# Designing a minibinder for a Burkholderiaceae monooxygenase

The target is a monooxygenase from Burkholderiaceae, or possibly one domain of it. Its binding site is mostly helical, with contributions from strands and a loop, and mixes aromatic and aliphatic side chains with charged ones.

Target sequence: MITEIVFFKLQPDVDLPTLRERYEATAAKWAVNPDLLHKWYFYDAATHEGGGVYVWRTREAAARWHGDDYKAMVERVYGFPPVIRVLDTVAHVDATQGRYEIVGLSG

Starting binder, 89 residues: SPAGGASAEEIANMSPEELKALIIFVDVSFQMLTKLAEKHGTPEDRKIMKEKYEEFKKKPEKFTLGQFAEMAPEFSPKMKMVILTMLFT

Here is the predicted structure of the unmutated complex.
């Protein structure tokens, strides 16, 4: 289980309504992605950045979807490389369901 | 390997369940691209998108995610950017 955080810089003319339209356009494909467990799209108004938090099934899945070709294309499309952190998921909590998992302790 | 997806070798090594899930992901992605071509594309962009989607429907197991990036240059400059934005968002 992998927690991945992706940041990309937005062009100055991309406002929040435009960003929401882009997120809406892509959400349905992520909802059926076989390697993805969870995704949150975000906006940081202080830095004018968009991005996503991804929870992947495997490290290989994160590398397949967000490898060097992805990074090069984000730089080509957005003018800057993405900032990506790929982290081992140690635990997760769903407070709305009152559930949690310690990864690797519960089979 | 193609950007944002499985290579032909990875597809060949998938279980039937994994391949079915990948096919559903590609189909949903085409449905979204079709809507974006209606909203932002030229008449030629819509025609090309329809042809690519029909090619996928005929042999869905032969389609790789890298083919989305490979087809992008066939579209208008605006529609190319929409396709690439979808792949990387």
């Amino acid at each position: 289980m992998i927690t991945e955080i992706v940041f990309f810089k937005l062009q100055p003319d991309v406002d929040l309504p435009t960003l929401r339209e882009r997120y809406e356009a892509t959400a349905a494909k992520w909802a059926v992605n076989p390697d993805l467990l969870h995704k949150w799209y975000f906006y940081d108004a202080a830095t004018h950045e968009g991005g996503g938090v991804y929870v992947w099934r495997t490290r290989e899945a994160a590398a397949r979807w967000h490898g060097d070709d992805y990074k090069a294309m984000v730089e080509r499309v957005y003018g800057f490389p993405p900032v990506i952190r790929v982290l081992d998921t140690v635990a997760h909590v769903d407070a709305t369901q009152g559930r949690y998992e310690i990864v690797g302790l519960s089979g | 390997s193609p950007a944002g997806g499985a290579s032909a070798e990875e597809i060949a090594n998938m279980s039937p369940e994994e391949l079915k899930a990948l096919i559903i992901f590609v189909d949903v992605s085409f449905q979204m691209l079709t809507k974006l071509a209606e909203k932002h594309g030229t008449p030629e962009d819509r025609k090309i998108m329809k042809e690519k989607y029909e090619e996928f429907k005929k042999k869905p197991e032969k389609f790789t995610l890298g083919q989305f990036a490979e087809m992008a240059p066939e579209f208008s400059p605006k529609m190319k950017m929409v396709i690439l934005t979808m792949l990387f968002t």

All structures and binding outcomes described here are computed, and none has been measured. Each mutant is built on and compared with the current lead, the best design so far, which at first is the starting binder. Mutations always refer to the binder.

## M81I/T89F

What happens when Met81 becomes isoleucine and the terminal Thr89 becomes phenylalanine? The mutant comes out behind in the prediction. In the current lead, Met81 touches target Val77, while Thr89 nestles against target Tyr23 and Thr26 and hydrogen-bonds to Trp30, Lys39 and Tyr78. The mutant cannot be placed reliably on the target, so its contacts offer no explanation.

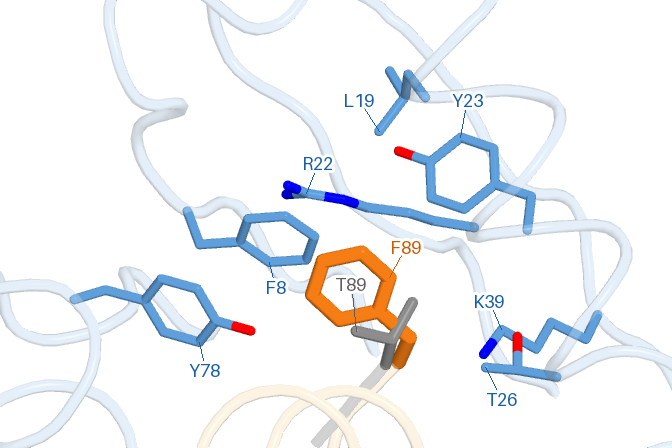
T89F, with the old side chain in gray, the new in orange, and target residues including Tyr23, Thr26, Lys39 and Tyr78 in blue. Each close-up shows one of several predicted models, with close polar atoms joined by dashes; some don't hold up in repeat predictions, and the text doesn't count them.

## I24V

Does shortening Ile24 to valine matter? Predicted affinity is about the same, and Ile24 stays. Both side chains reach from helix 2 to target Val32, so the extra carbon seems dispensable.

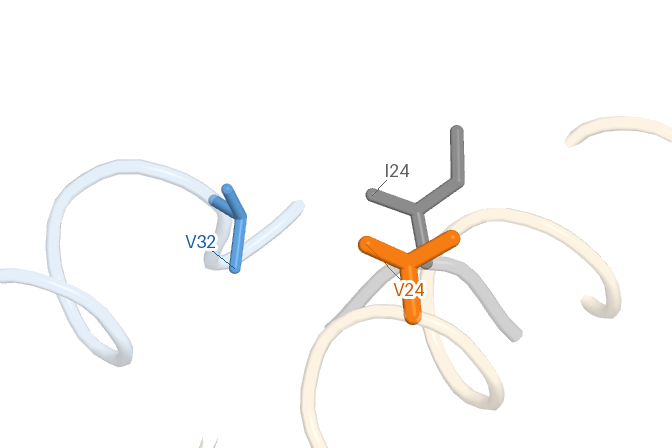
I24V beside target Val32.

## M86F

How does phenylalanine fare in place of Met86 in helix 5? It is expected to enhance affinity greatly, and this mutant becomes the current lead. Methionine lies against target Thr26 and Lys29. Phenylalanine keeps those contacts, adds a backbone hydrogen bond to Lys29 and reaches target Ala25, which binder Met32 gives up. A broad, rigid ring probably covers this helix face better than a flexible chain.

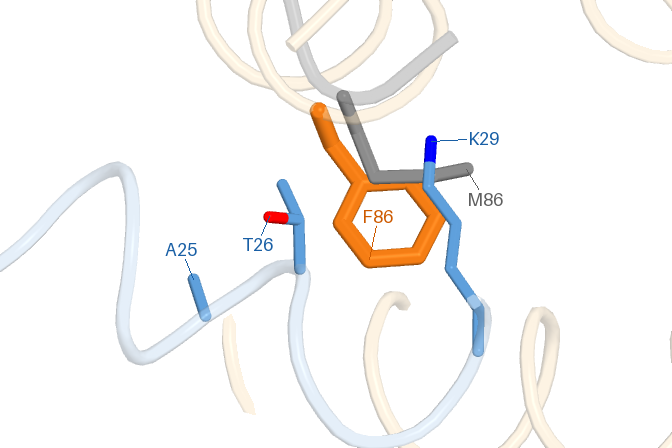
M86F with target Ala25, Thr26 and Lys29.

## E10K/S29A

What follows from reversing the charge of Glu10 and removing the hydroxyl of Ser29? The pair is expected to reduce affinity. Glu10 in helix 1 only grazes target Arg64, whereas lysine lies against it, plausibly causing repulsion between positive charges. Ala29 also loses serine's faint contact with target Lys29, so either mutation could contribute.

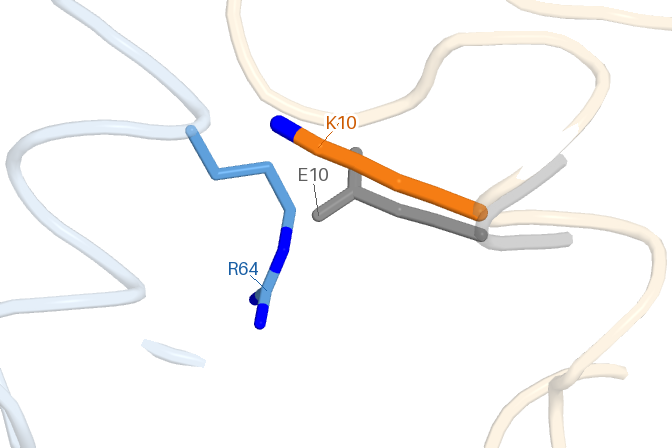
E10K next to target Arg64.

## A21L/F88W

How does the design respond to larger side chains at positions 21 and 88? It falls behind in the prediction. Leu21 meets target Pro34 as alanine does, and Trp88 meets target Tyr70 and Met73 as phenylalanine does. The added bulk finds no new partners, and the contacts do not explain the loss.

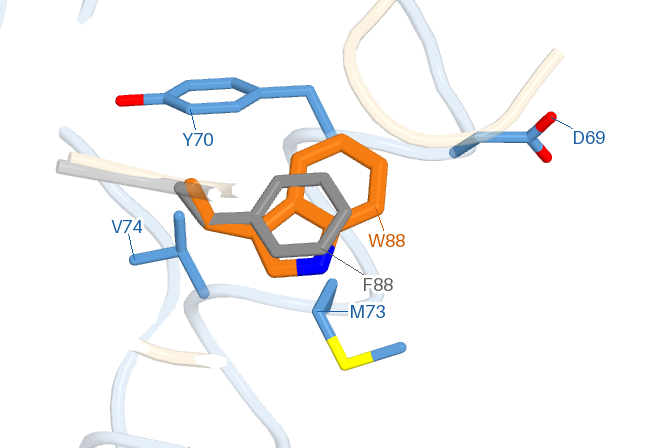
F88W among target Asp69, Tyr70, Met73 and Val74.

## E10Q/M32I

What if Glu10 becomes glutamine and Met32 becomes isoleucine? Affinity is expected to drop. Gln10 still skims target Arg64, while Ile32 keeps methionine's contact with target Ala28 and adds Lys29. The cost may lie in the lost negative charge or in placing a beta-branched residue within helix 2.

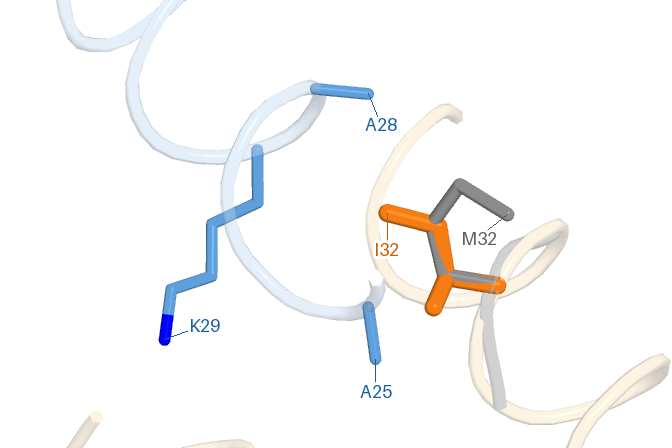
M32I facing target Ala25, Ala28 and Lys29.

## A6P

What does proline do in place of Ala6 in the N-terminal loop? It comes out far ahead in the prediction and joins Phe86 in the current lead. Alanine has no lasting target contact, but proline rests against target Arg64 and Trp65, and neighboring Gly5 gains a backbone-to-backbone hydrogen bond with that arginine. Proline restricts backbone motion, so it may hold the loop in a shape that suits this surface.

Farther away, binder Val28 gains contact with target Lys29, binder Leu87 loses its backbone hydrogen bond to that lysine, and the hydrogen bond to target Tyr78 passes from binder Thr89 to Thr85.

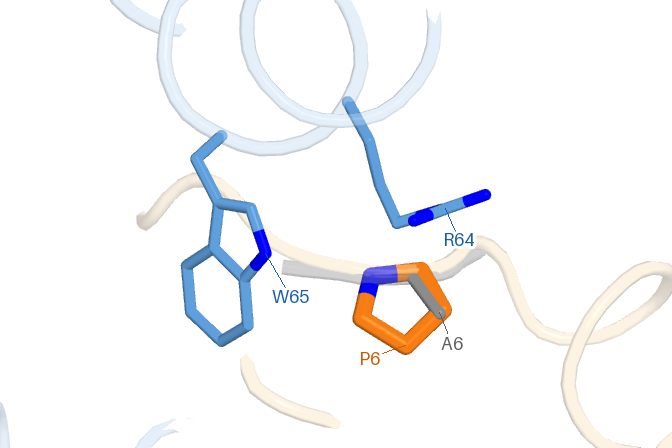
A6P with target Arg64 and Trp65.

## M32E/L65Y

How do glutamate at position 32 and tyrosine at position 65 perform together? They are expected to enhance affinity, and both are carried into the current lead. Glu32 touches target Ala28, as methionine does. In helix 4, Tyr65 retains leucine's contact with target Trp65 and adds a hydrogen bond to target Lys29. A ring bearing a hydroxyl plausibly suits these aromatic and polar neighbors, though neither mutation is tested alone.

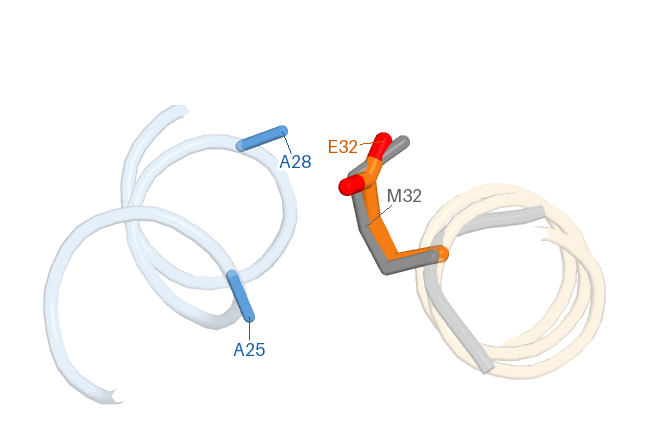
M32E near target Ala25 and Ala28.

## F88V

Does it matter if valine replaces the ring of Phe88? The prediction is roughly level, so Phe88 stays. Valine touches the same target patch of Tyr70, Met73, Val74, Val77 and Tyr78, though it lacks the backbone hydrogen bond to Tyr70 and nearby contacts rearrange. An aromatic ring appears unnecessary here.

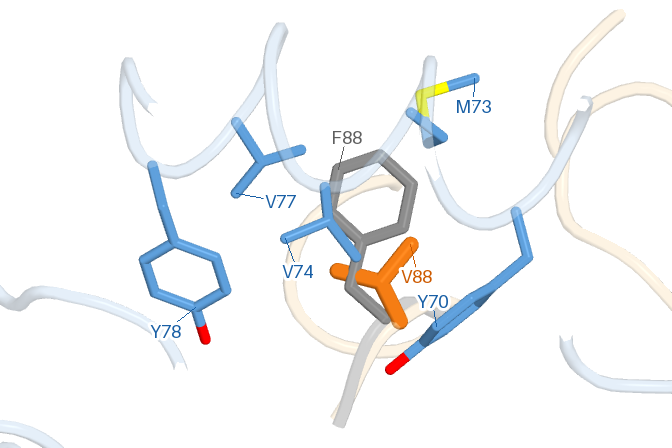
F88V among target Tyr70, Met73, Val74, Val77 and Tyr78.

## E10D/Y65E

What comes of shortening Glu10 to aspartate while turning Tyr65 into glutamate? This mutant lands far behind in the prediction. Asp10 touches target Arg64 but lacks the salt bridge that Glu10 makes in the current lead. Glu65 stays beside target Trp65 without tyrosine's hydrogen bond to target Lys29. Binder Ala69, Phe88 and Thr89 also lose some packing. Both new side chains may be too short for their polar partners.

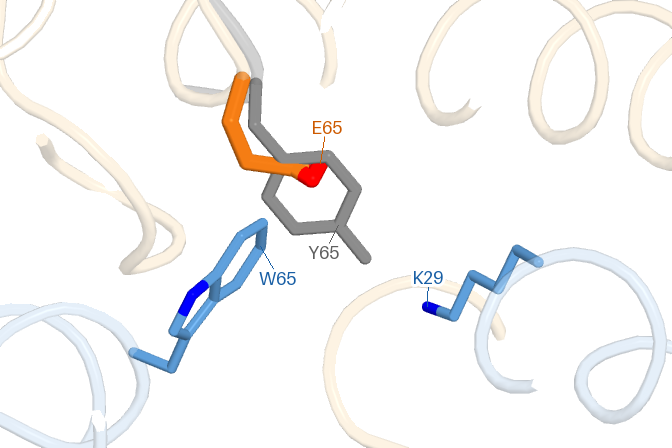
Y65E with target Lys29 and Trp65.

## P6N/F88Y

What is the effect of asparagine at position 6 with tyrosine at position 88? The combination is expected to reduce affinity. Asn6 merely brushes target Arg64, giving up proline's close fit against it and target Trp65. Tyr88 keeps all of phenylalanine's contacts. This points toward the loop mutation, although a hydroxyl in a hydrophobic patch could carry its own cost.

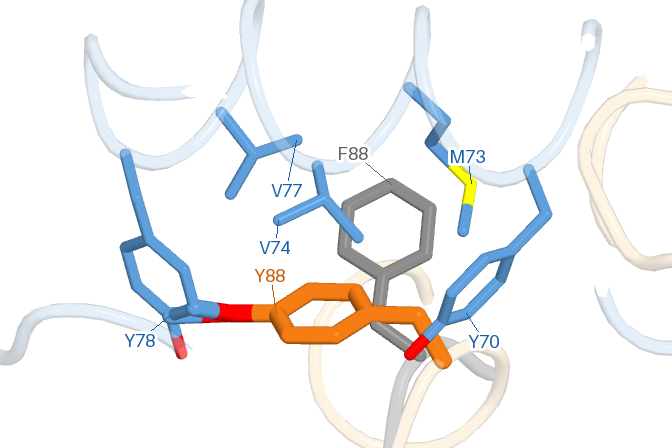
F88Y alongside target Tyr70, Met73, Val74, Val77 and Tyr78.

## M81V/F88I

How does helix 5 take valine at position 81 and isoleucine at position 88? Predicted affinity hardly moves, and the current lead is retained. Val81 loses methionine's contacts with target Val77 and Tyr78, while Ile88 preserves those of phenylalanine, including the backbone hydrogen bond to target Tyr70. Binder Ala3 and Leu84 gain contact with target Met73, perhaps offsetting losses here and elsewhere.

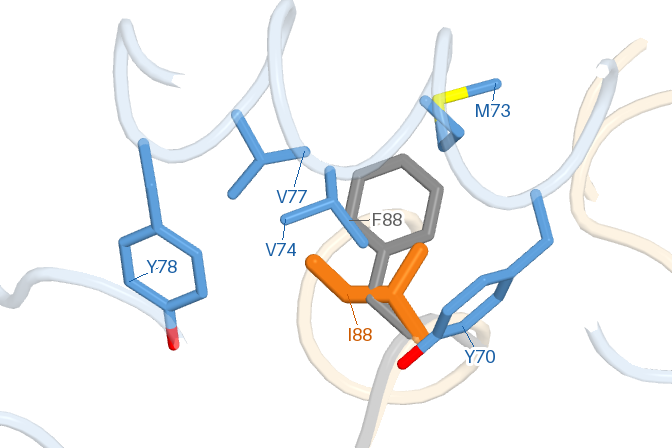
F88I with target Tyr70, Met73, Val74, Val77 and Tyr78.

## I24V in a different background

How does valine at position 24 behave now that Pro6, Glu32, Tyr65 and Phe86 are present? It again comes out about even in the prediction and is not kept. Either side chain maintains the contact with target Val32.

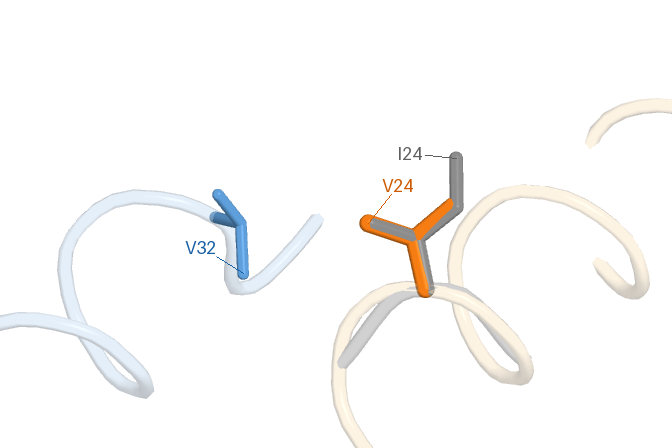
I24V and target Val32.

## A21L/L87F

What if leucine at position 21 is paired with phenylalanine at position 87? No clear change in affinity is expected, and neither is adopted. Leu21 still meets target Pro34, and Phe87, like leucine, only skirts the target. Binder Tyr65 loses its hydrogen bond to target Lys29, which suggests that this bond is not decisive by itself. The result also hints that tryptophan is the costly part of A21L/F88W.

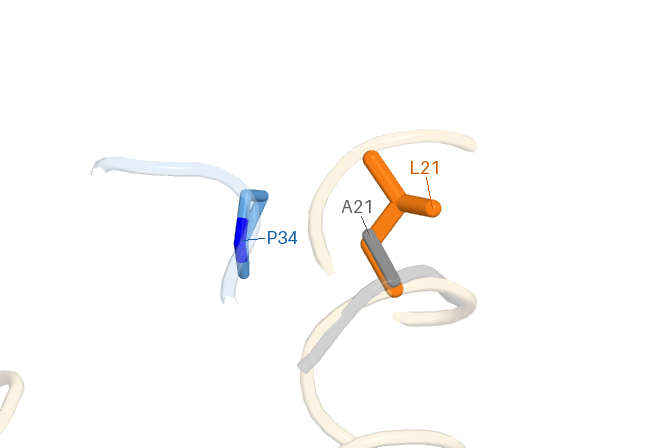
A21L beside target Pro34.

## A3G

Does removing the methyl group of Ala3 make a difference? The mutant roughly ties with the current lead in the prediction, and alanine stays. Either loop residue makes only glancing contact with target Trp65, Asp69, Tyr70 and Met73, so there seems little to lose.

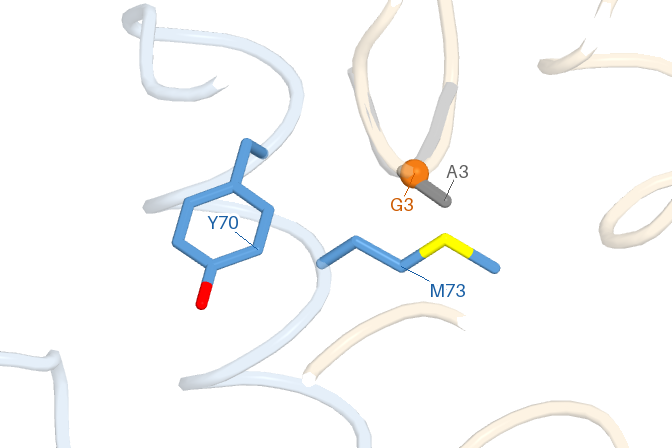
A3G near target Tyr70 and Met73.

## A69R/F88D

How do charged residues fare at positions 69 and 88? Together they are expected to reduce affinity. Arg69 touches target Met73, as alanine does. Asp88 retains the backbone hydrogen bond to target Tyr70, but its packing shrinks from the whole hydrophobic patch to Met73 alone. A short carboxylate, which prefers water, is probably a poor match for this surface, though arginine may share the blame.

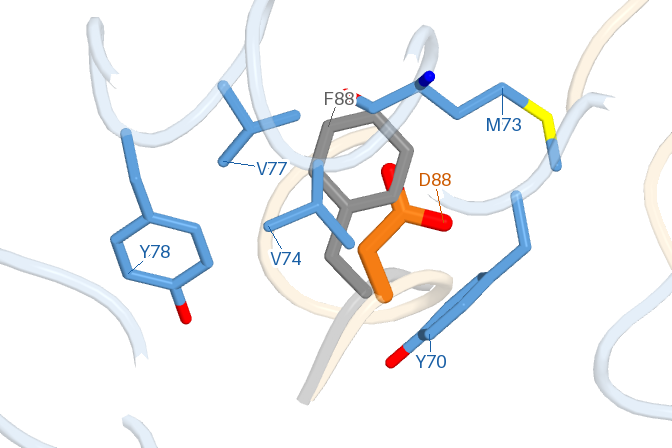
F88D among target Tyr70, Met73, Val74, Val77 and Tyr78.

## A21W/L84A

What happens when Ala21 grows to tryptophan and Leu84 shrinks to alanine? The prediction puts this mutant behind. Position 21 keeps target Pro34 as its partner and position 84 keeps target Val77, so the direct contacts leave the loss unexplained. Elsewhere, binder Ala69 leaves target Met73 as binder Leu87 meets it, and binder Thr85 loses its hydrogen bond to target Tyr78.

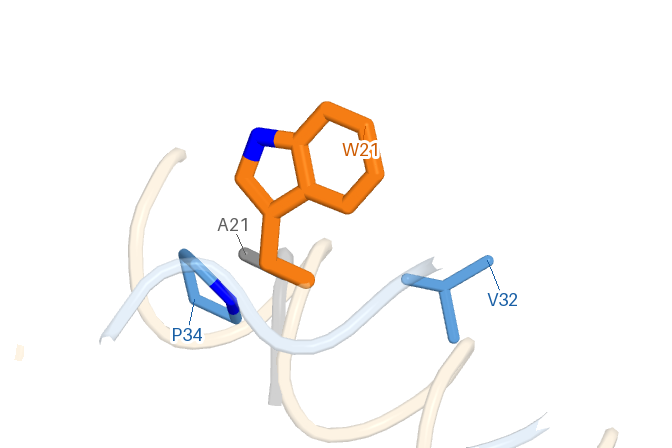
A21W with target Val32 and Pro34.

## I24M

How does flexible methionine compare with branched Ile24? Expected affinity is essentially unchanged, so isoleucine remains. Methionine also leans on target Val32, a contact that apparently accepts several hydrophobic shapes.

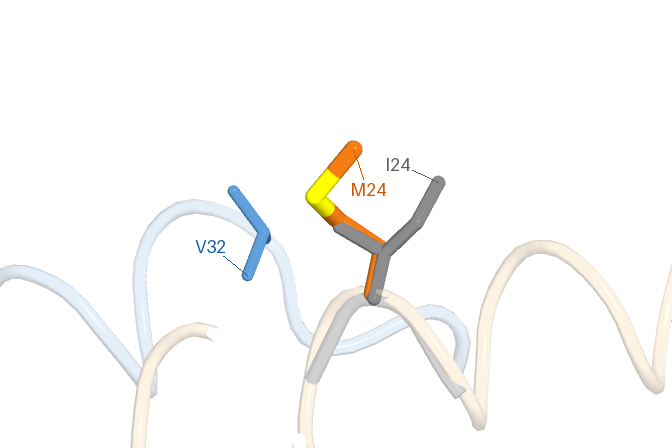
I24M next to target Val32.

## P6I

What does isoleucine do in place of Pro6? It comes out behind in the prediction. Ile6 keeps the contact with target Arg64 but loses target Trp65, and binder Phe88 parts from target Tyr78. With alanine and asparagine also failing to settle against that tryptophan, proline's shape and rigidity seem to matter more than hydrophobicity alone.

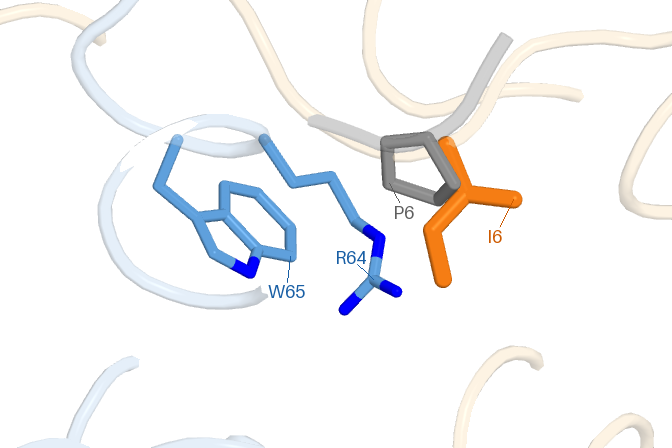
P6I with target Arg64 and Trp65.

## The final design and what the target favors

The best design is A6P/M32E/L65Y/M86F, which comes out far ahead of the starting binder in the prediction and has a confidently modelled interface.

Final sequence: SPAGGPSAEEIANMSPEELKALIIFVDVSFQELTKLAEKHGTPEDRKIMKEKYEEFKKKPEKFTYGQFAEMAPEFSPKMKMVILTFLFT

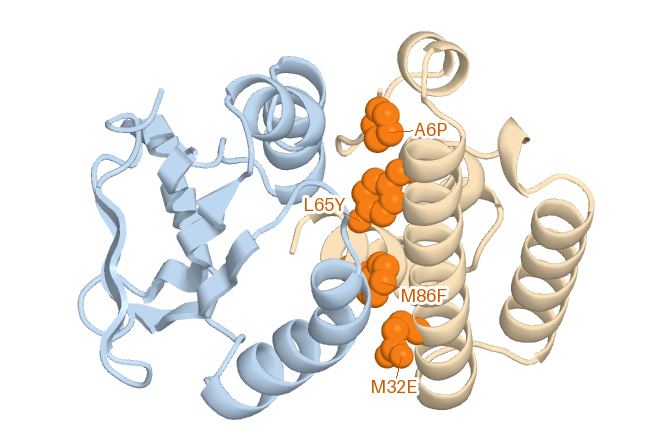
The final complex, with the target in pale blue, the binder in pale orange, and the side chains that differ from the start as orange spheres.

The predictions most clearly favor proline at binder position 6, against target Arg64 and Trp65, and phenylalanine at 86, across target Ala25, Thr26 and Lys29. They also favor binder Glu32 and Tyr65 as a pair. Glutamate at 10 appears to suit target Arg64, although every replacement comes with a second mutation.

At binder position 88, phenylalanine, isoleucine and valine all serve the hydrophobic patch around target Tyr70 and Met73. Position 24 likewise accepts isoleucine, valine or methionine. Binder Phe25 and Thr89 are closely engaged in the modelled interface, but neither is varied alone.

The predictions argue against replacing Pro6. With the caution that paired mutations require, they also disfavor lysine, glutamine or aspartate at 10, glutamate at 65, phenylalanine at 89, and aspartate, tyrosine or tryptophan at 88.